The target is a bacterial RNA-binding S4 domain-containing protein.

Target sequence: MPTPGRAITLNSPTISLAQALKKAGIATTGGQGKHMVREGLIEVNGAVVILPGATLSPGDRFGPKGEEPWVVQA

Starting nanobody binder, numbered sequentially along the chain: EVQLVESGGGLVQPGGSLRLSCAASGFAISSNVMHWVRQAPGKGLEWIGRISSDGITLYAPSLKSLVTISRDNSKNTLYLQMNSLRAEDTATYYCVRPDMYSDDDNLLHWGQGTTVTVSS

Predicted structure:
């Protein structure tokens, strides 16, 4: 169950996974976000994704493996 | 030039075991995170697990009791040990290294894959 504080709101139709991690505050820099993804530490919609440039759309869920996900909102 | 060559696939009976190999060239396995992924016929890619440069493994929860990732740095080779194989494990298996140095955030290095068929 997502909490009200676990969402990001887009200024555009989509966002890359690395950018989403930074926007959510999960990563403090873009490089940290890319590293986390490449290391297999990040899930999208319940599955590990290892591409930092993977595209997220409104409704997608993402975040650290084993933690409650963030939700992408329009 | 980075190259990855998977091998060790074949036909195996349910309940059997198999060890897949991934021979790497152009980079050191010991200095890179390495992943195993698979693709069943007609399905998308499924992440199996990874071994970090420090040797720390992580696995998909559904597979963690059935698989073990290891490496032999002196042979520059990554391994996937699979046990208690089931028909649903039929897939092409790939070892994968994310590119750390190009501007293309979606660049992956992987080989042609090795096919495992689990059938009676």
């Amino acid at each position: 169950m997502p909490t009200p504080g676990r969402a990001i709101t887009l200024n555009s139709p989509t966002i890359s996974l690395a950018q989403a991690l930074k926007k959510a505050g999960i990563a403090t820099t873009g490089g940290q976000g890319k590293h986390m993804v490449r290391e297999g530490l990040i899930e999208v919609n319940g599955a590990v994704v290892i591409l930092p440039g993977a595209t997220l759309s409104p409704g997608d869920r993402f975040g650290p493996k084993g933690e409650e996900p963030w939700v992408v909102q329009a | 030039e980075v190259q990855l060559v998977e091998s060790g696939g074949g036909l195996v009976q349910p309940g059997g075991s198999l060890r897949l190999s991934c021979a790497a060239s152009g980079f050191a396995i010991s200095s890179n995170v390495m992943h195993w992924v698979r693709q069943a016929p007609g399905k998308g890619l499924e992440w199996i697990g990874r071994i970090s440069s420090d040797g720390i493994t992580l696995y998909a929860p559904s597979l963690k009791s059935l698989v073990t990732i290891s490496r032999d740095n002196s042979k520059n080779t990554l391994y996937l040990q699979m046990n208690s194989l089931r028909a649903e494990d039929t897939a092409t298996y790939y070892c994968v290294r994310p590119d750390m140095y190009s501007d293309d955030d979606n660049l992956l290095h992987w080989g042609q894959g090795t096919t495992v068929t689990v059938s009676s």

All structures and outcomes here are computed predictions, not laboratory measurements.

## Trial 1: D105I

Problem: Comment on whether D105I, in the binder's CDR3 loop, favours or disfavours predicted binding.

Solution: It favours predicted binding. Asp105 forms salt bridges with target Lys34 and Arg38 and rests against Lys34 and Pro52. Isoleucine gives up the bridges but keeps the packing, extends it to target Gly53, and hydrogen-bonds to Arg38 through its backbone. A nonpolar fit seems worth more here than charge pairing. D105I joins the parent sequence, the best design so far, on which each trial builds.

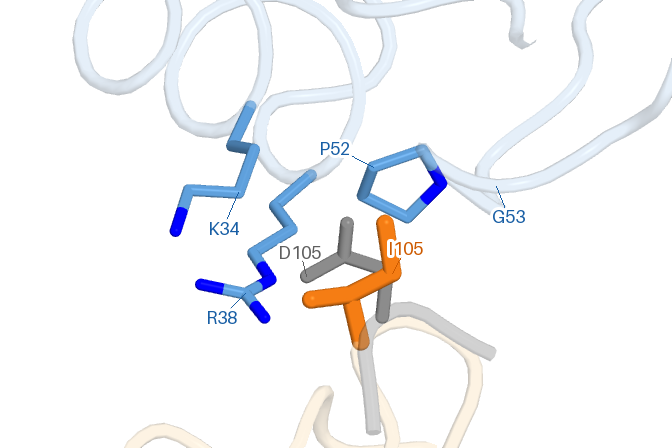
D105I, with the old side chain in gray, the new one in orange, and target Lys34, Arg38, Pro52 and Gly53 in blue. Each close-up shows one of several predicted models, with close polar atoms joined by dashes; only those that persist from model to model count as bonds in the text.

## Trial 2: V33T

Problem: True or false: V33T, in CDR1, would cost the binder some predicted binding.

Solution: True, predicted binding is lost. Val33 lies against target Glu39. The similarly sized threonine keeps that contact and adds a hydrogen bond, but the backbone bond from binder Ile105 to target Arg38 disappears. The new bond may not repay that loss and the cost of stripping water from a hydroxyl. Val33 stays.

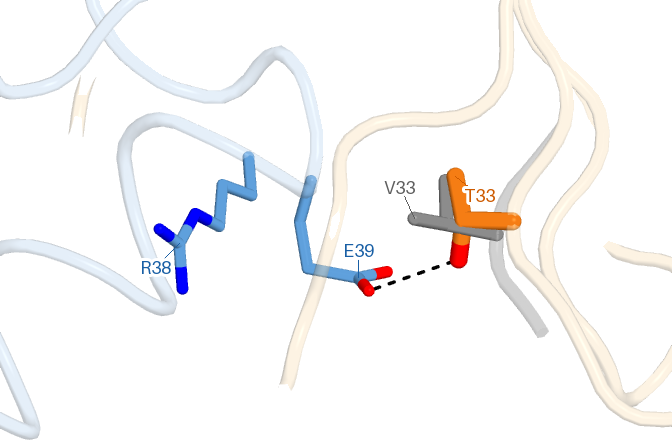
V33T beside target Arg38 and Glu39.

## Trial 3: L107D

Problem: Is modelled binding enhanced by the CDR3 mutation L107D?

Solution: No, it is greatly diminished in the model. Neither leucine nor aspartate makes a lasting target contact here. Yet binder Asp99 and Ile105 both lose their backbone hydrogen bonds to target Arg38, and binder Asn106 comes away from target Leu51. Leucine may support the loop's shape in a way a small, charged residue cannot, and it is retained.

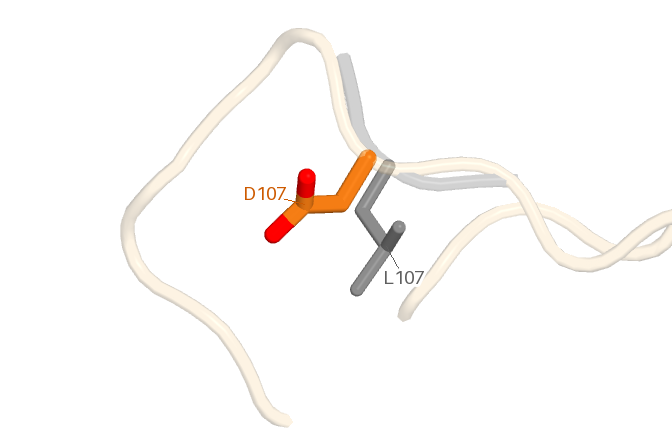
L107D, with no target residue near enough to show.

## Trial 4: M100Y

Problem: Any predicted binding penalty from M100Y, in CDR3?

Solution: None; the prediction is a bonus. Met100 has no consistent contact with the target, whereas tyrosine settles against target Arg38. An aromatic ring offers a broad surface that suits arginine's flat, charged group, which plausibly explains the gain. The parent sequence now carries D105I/M100Y.

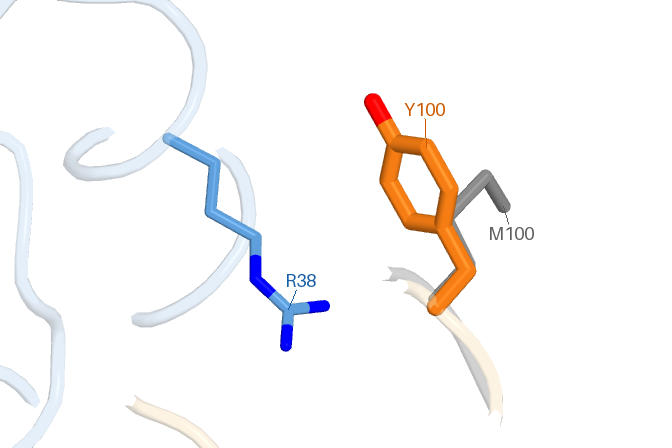
M100Y beside target Arg38.

## Trial 5: L108I

Problem: Choose one label for the predicted effect of L108I, in CDR3: beneficial, detrimental, or neutral.

Solution: Detrimental. Leu108 spans two hydrophobic residues in a target loop, Ile50 and Leu51, while isoleucine reaches only Leu51. The two side chains have the same atoms, so branching closer to the backbone probably spoils the fit. The parent sequence is unchanged.

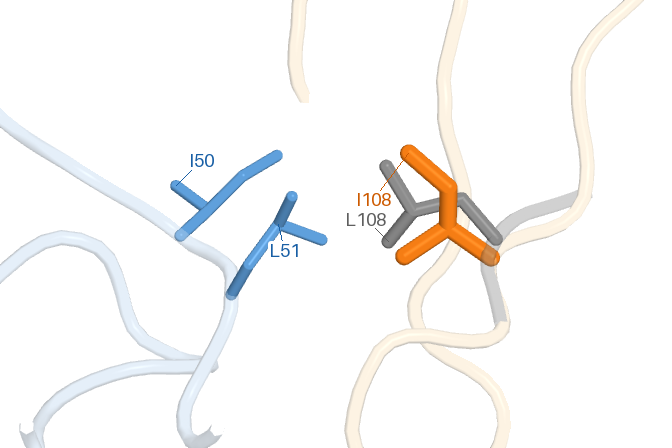
L108I with target Ile50 and Leu51.

## Trial 6: L58H

Problem: In your opinion, does L58H, in CDR2, push predicted affinity up or down?

Solution: Down, by a wide margin. Leu58 only grazes target Gly40 and Leu41, yet with histidine the binder cannot be placed reliably on the target. A polar ring may suit this spot poorly, but such light contacts do not explain so large a drop. Leu58 stays.

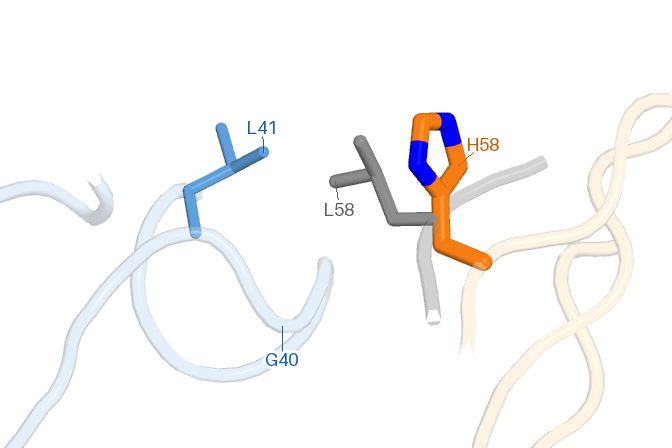
L58H near target Gly40 and Leu41.

## Trial 7: N106L

Problem: Does N106L, in CDR3, favour or disfavour computed binding?

Solution: It strongly disfavours computed binding. Asn106 nestles against target Leu51 and Gly53 and hydrogen-bonds to the Gly53 backbone. Leucine's side chain cannot form that bond and finds no stable contact. The binder also loses its Arg50 salt bridge to target Glu39, its Trp47 contact with target Lys65, and its Ile105 contact with target Pro52. The asparagine appears to anchor more than its own neighbourhood, and it is kept.

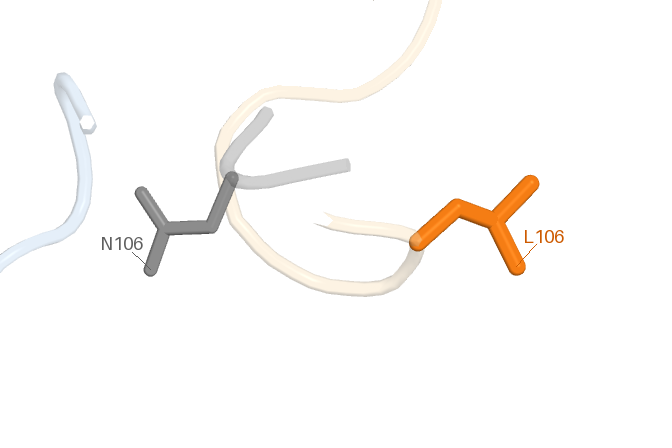
N106L, with the old binder laid onto the new pose and no target residue close enough to draw.

## Trial 8: P98Y

Problem: True or false: P98Y, in CDR3, is expected to cost the binder some binding.

Solution: True, and the expected loss is large. Tyrosine touches target Arg38, as proline does, but two of the binder's backbone hydrogen bonds vanish: Asp99 to target Arg38 and Tyr59 to target Lys65. Binder Leu108 also parts from target Ile50. Compact, rigid proline probably sets a loop shape that a bulky ring disturbs. The mutation is discarded.

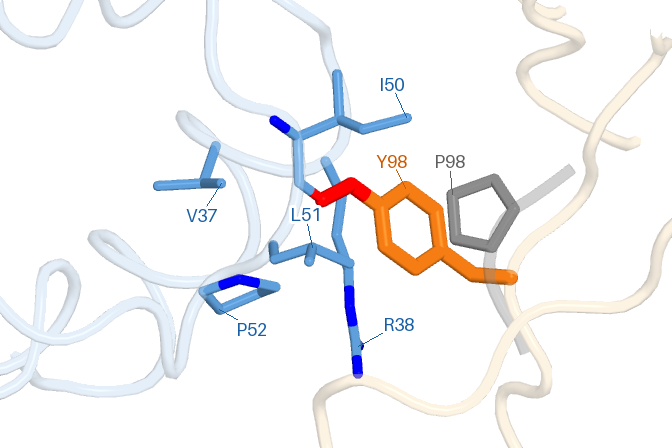
P98Y with target Val37, Arg38, Ile50, Leu51 and Pro52.

## Trial 9: L108E

Problem: Is predicted binding enhanced by the L108E variant in CDR3?

Solution: No, it is predicted to be sharply diminished. Leucine covers target Ile50 and Leu51, while the glutamate variant yields no trustworthy bound structure. Its contacts therefore cannot be read, but putting a charge against two hydrophobic side chains is likely to be costly. The parent sequence stands.

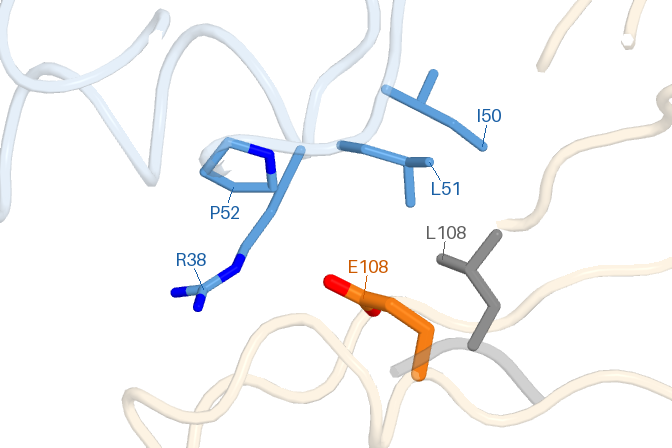
L108E with target Arg38, Ile50, Leu51 and Pro52.

## Trial 10: L108Y

Problem: Any modelled binding penalty from L108Y, at the same CDR3 position?

Solution: None; it is a modelled bonus. Tyrosine preserves leucine's packing against target Ile50 and Leu51 and adds a hydrogen bond to the Ile50 backbone. Covering both residues while engaging the main chain apparently outweighs the lost contact between binder framework Trp47 and target Lys65. The parent sequence becomes D105I/M100Y/L108Y.

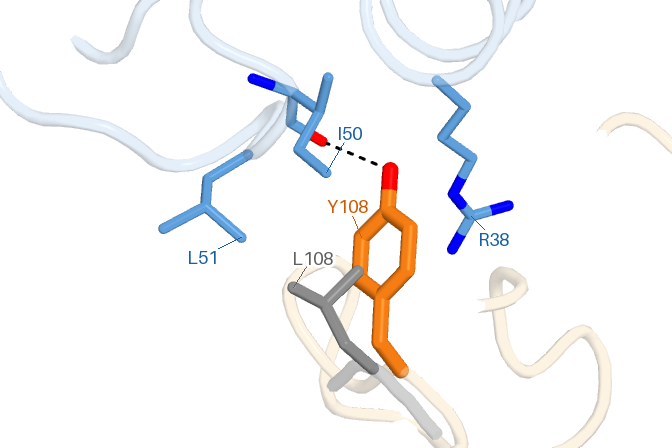
L108Y with target Arg38, Ile50 and Leu51.

## Trial 11: N106S

Problem: Which label fits the prediction for N106S, in CDR3: beneficial, detrimental, or neutral?

Solution: Detrimental, and strongly so. Serine keeps none of asparagine's contacts with target Leu51 and Gly53, and binder Ile105 loses its hold on target Lys34, Arg38 and Gly53. New contacts appear: binder Tyr100 and Ser102 engage target Arg38, and binder Asp103 forms a salt bridge with target Lys34. Serine, though polar, may be too short to secure the loop, and the rearranged contacts do not compensate. Asn106 stays.

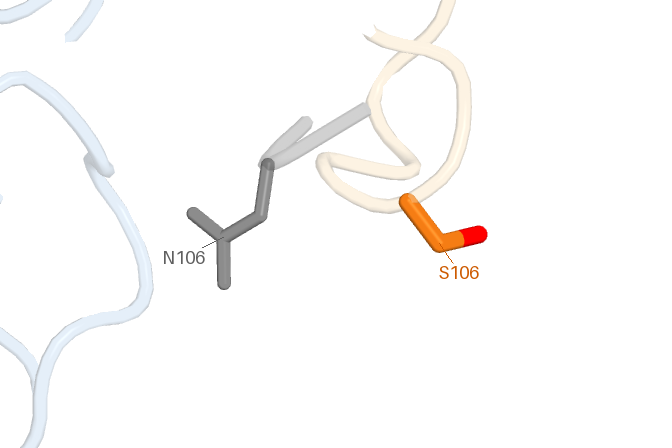
N106S, with the old binder overlaid on the new pose and no target residue within drawing range.

## Trial 12: D99L

Problem: Would you expect D99L, in CDR3, to push computed affinity up or down?

Solution: Far down. Asp99 hydrogen-bonds to target Arg38 through its backbone, whereas leucine merely brushes that residue. Binder Tyr100, only lightly touching Arg38 in the current parent sequence, now packs against it, but binder Asn106 loses its packing with target Leu51 and Gly53. The aspartate side chain may help hold the backbone in position, and it is retained.

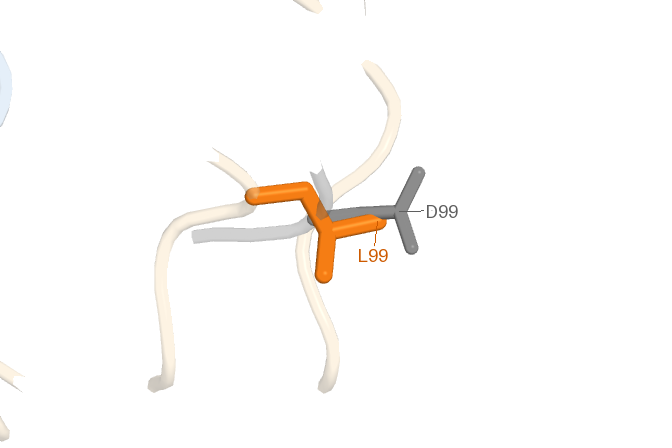
D99L, with no target residue close enough to appear.

## Trial 13: N106L

Problem: Comment on whether N106L favours or disfavours predicted binding now that CDR3 carries Tyr108.

Solution: It again strongly disfavours predicted binding. This time leucine holds on to target Leu51, but the packing and hydrogen bond with Gly53 are gone. Binder Ile105 loses its contact with target Lys34 and its bond to target Arg38, although binder Tyr100 gains packing against Arg38. All three trials at position 106 lose the Gly53 bond, suggesting that asparagine's amide is what matters. The mutation is dropped.

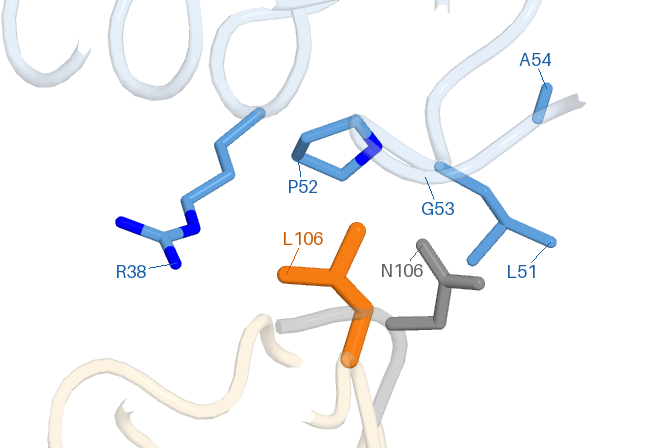
N106L with target Arg38, Leu51, Pro52, Gly53 and Ala54.

## Trial 14: P98W

Problem: True or false: P98W, in CDR3, would cost some modelled binding.

Solution: True, much of the modelled binding is lost. Pro98 sits against target Arg38, and with tryptophan no dependable arrangement of the complex emerges. Together with P98Y, this suggests that the position lacks room for a large ring, needs proline's backbone constraint, or both. Pro98 stays.

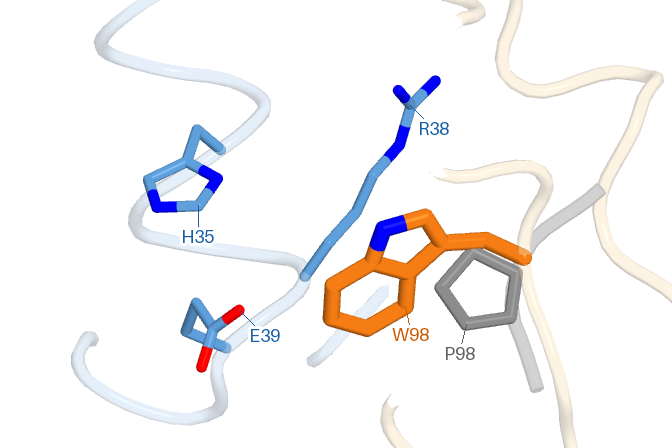
P98W with target His35, Arg38 and Glu39.

## Trial 15: Y100P

Problem: Is computed binding enhanced by Y100P, in CDR3?

Solution: No, computed binding is greatly diminished. Tyrosine in this parent sequence and proline in the variant both just skim target Arg38, so the contacts do not explain the result. Proline restricts the backbone and removes its amide hydrogen, which could strain the loop. Tyr100 is kept.

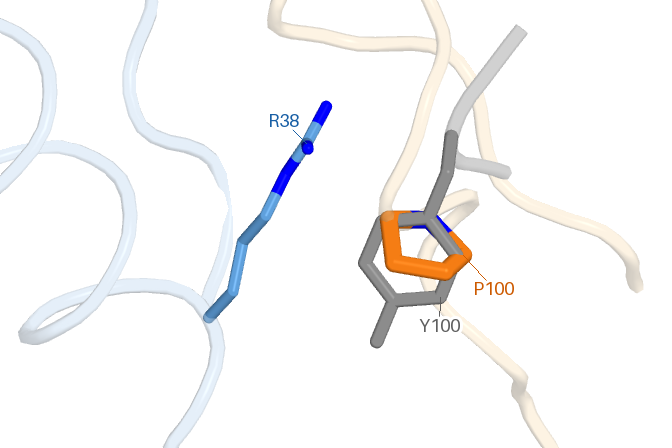
Y100P near target Arg38.

## Trial 16: V33I

Problem: Any predicted binding penalty from V33I, in CDR1?

Solution: Yes, a predicted penalty. Valine and isoleucine both lean on target Glu39, and no change in contacts accounts for the difference. The extra carbon may crowd a site that valine already fills. The parent sequence keeps Val33.

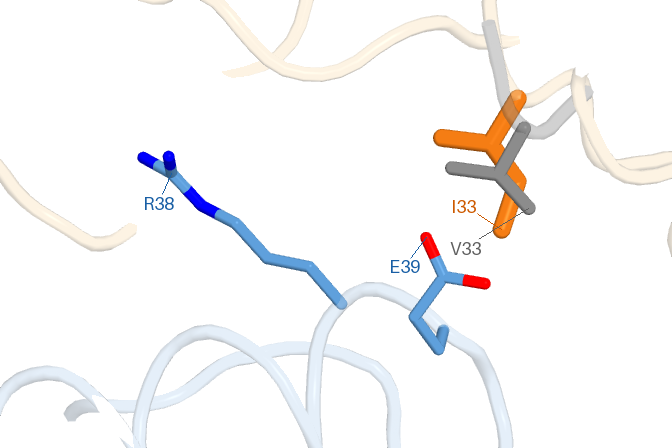
V33I beside target Arg38 and Glu39.

## Trial 17: I105F

Problem: Choose one label for the computed effect of I105F, in CDR3: beneficial, detrimental, or neutral.

Solution: Detrimental. Phenylalanine retains the packing with target Lys34 and Pro52 and the backbone hydrogen bond to target Arg38, but misses Gly53. The original aspartate also lacks that contact, so isoleucine's advantage may lie in its shape as well as its hydrophobicity. Ile105 stays.

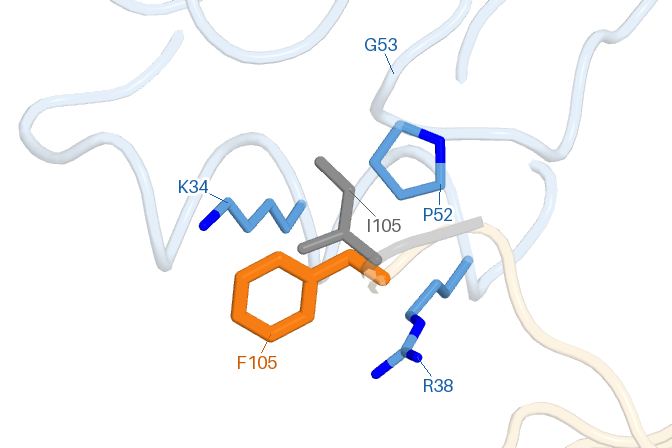
I105F with target Lys34, Arg38, Pro52 and Gly53.

## Trial 18: V96Y

Problem: In your view, does V96Y, at the base of CDR3, push predicted affinity up or down?

Solution: Steeply down. Val96 makes only glancing contact with target Ile50, and the tyrosine variant cannot be positioned with confidence. The contacts leave the cause open, though a large ring could displace neighbouring binder residues. Val96 is retained.

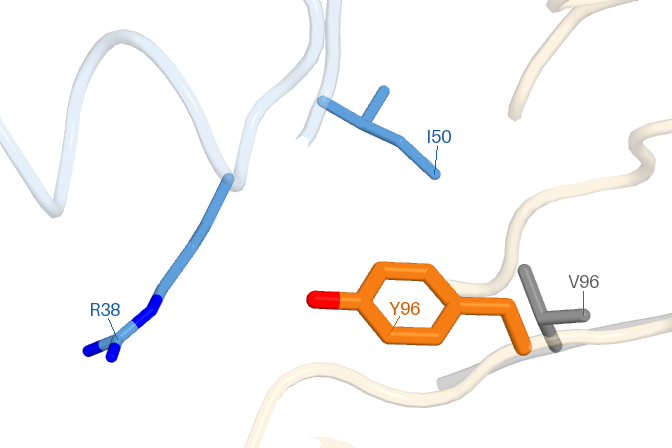
V96Y near target Arg38 and Ile50.

## The resulting design

The best design overall carries D105I/M100Y/L108Y. It is predicted to bind far better than the starting nanobody, and its interface is modelled with confidence.

Final sequence: EVQLVESGGGLVQPGGSLRLSCAASGFAISSNVMHWVRQAPGKGLEWIGRISSDGITLYAPSLKSLVTISRDNSKNTLYLQMNSLRAEDTATYYCVRPDYYSDDINLYHWGQGTTVTVSS

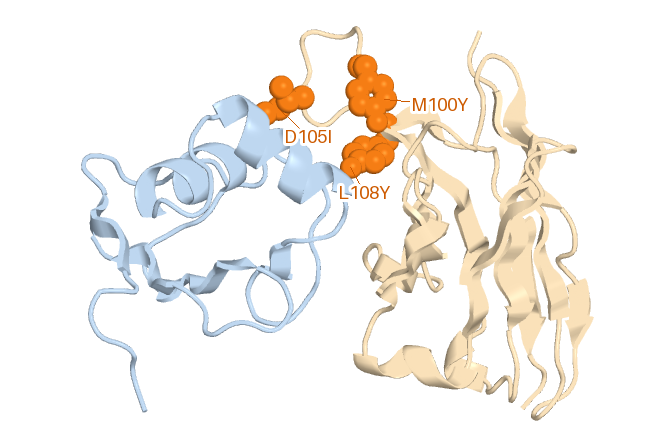
The whole final complex, with the target in pale blue, the binder in pale orange, and the D105I/M100Y/L108Y side chains as orange spheres.

## What this target wants

The predictions favour a CDR3 that grips both the target helix bearing Lys34 and Arg38 and the target loop from Ile50 to Gly53. Among the residues tried, they prefer isoleucine at binder position 105, for a nonpolar fit that reaches Gly53; asparagine at 106, to hydrogen-bond to the Gly53 backbone; and tyrosine at 108, to cover Ile50 and Leu51 while bonding to the main chain. Around target Arg38 they favour binder Pro98, Asp99 and Tyr100, although that tyrosine's final contact is light.

Outside CDR3, the small, nonpolar binder Val33 rests on target Glu39, and binder Arg50 forms a salt bridge with the same residue. Binder His35 engages target Arg38 and Ile50, binder Trp47 meets target Val48, and the backbone of binder Tyr59 bonds to target Lys65. Of these positions only 33 is varied, so the preferences of the others remain untested.

The predictions argue against large rings at binder positions 96, 98 and 105, negative charge at 105, 107 and 108, histidine at 58, leucine at 99 and proline at 100. Even conservative mutations at 33, 106 and 108 can lower predicted binding. Residues with little target contact deserve equal care, since they may hold the contacting residues in place.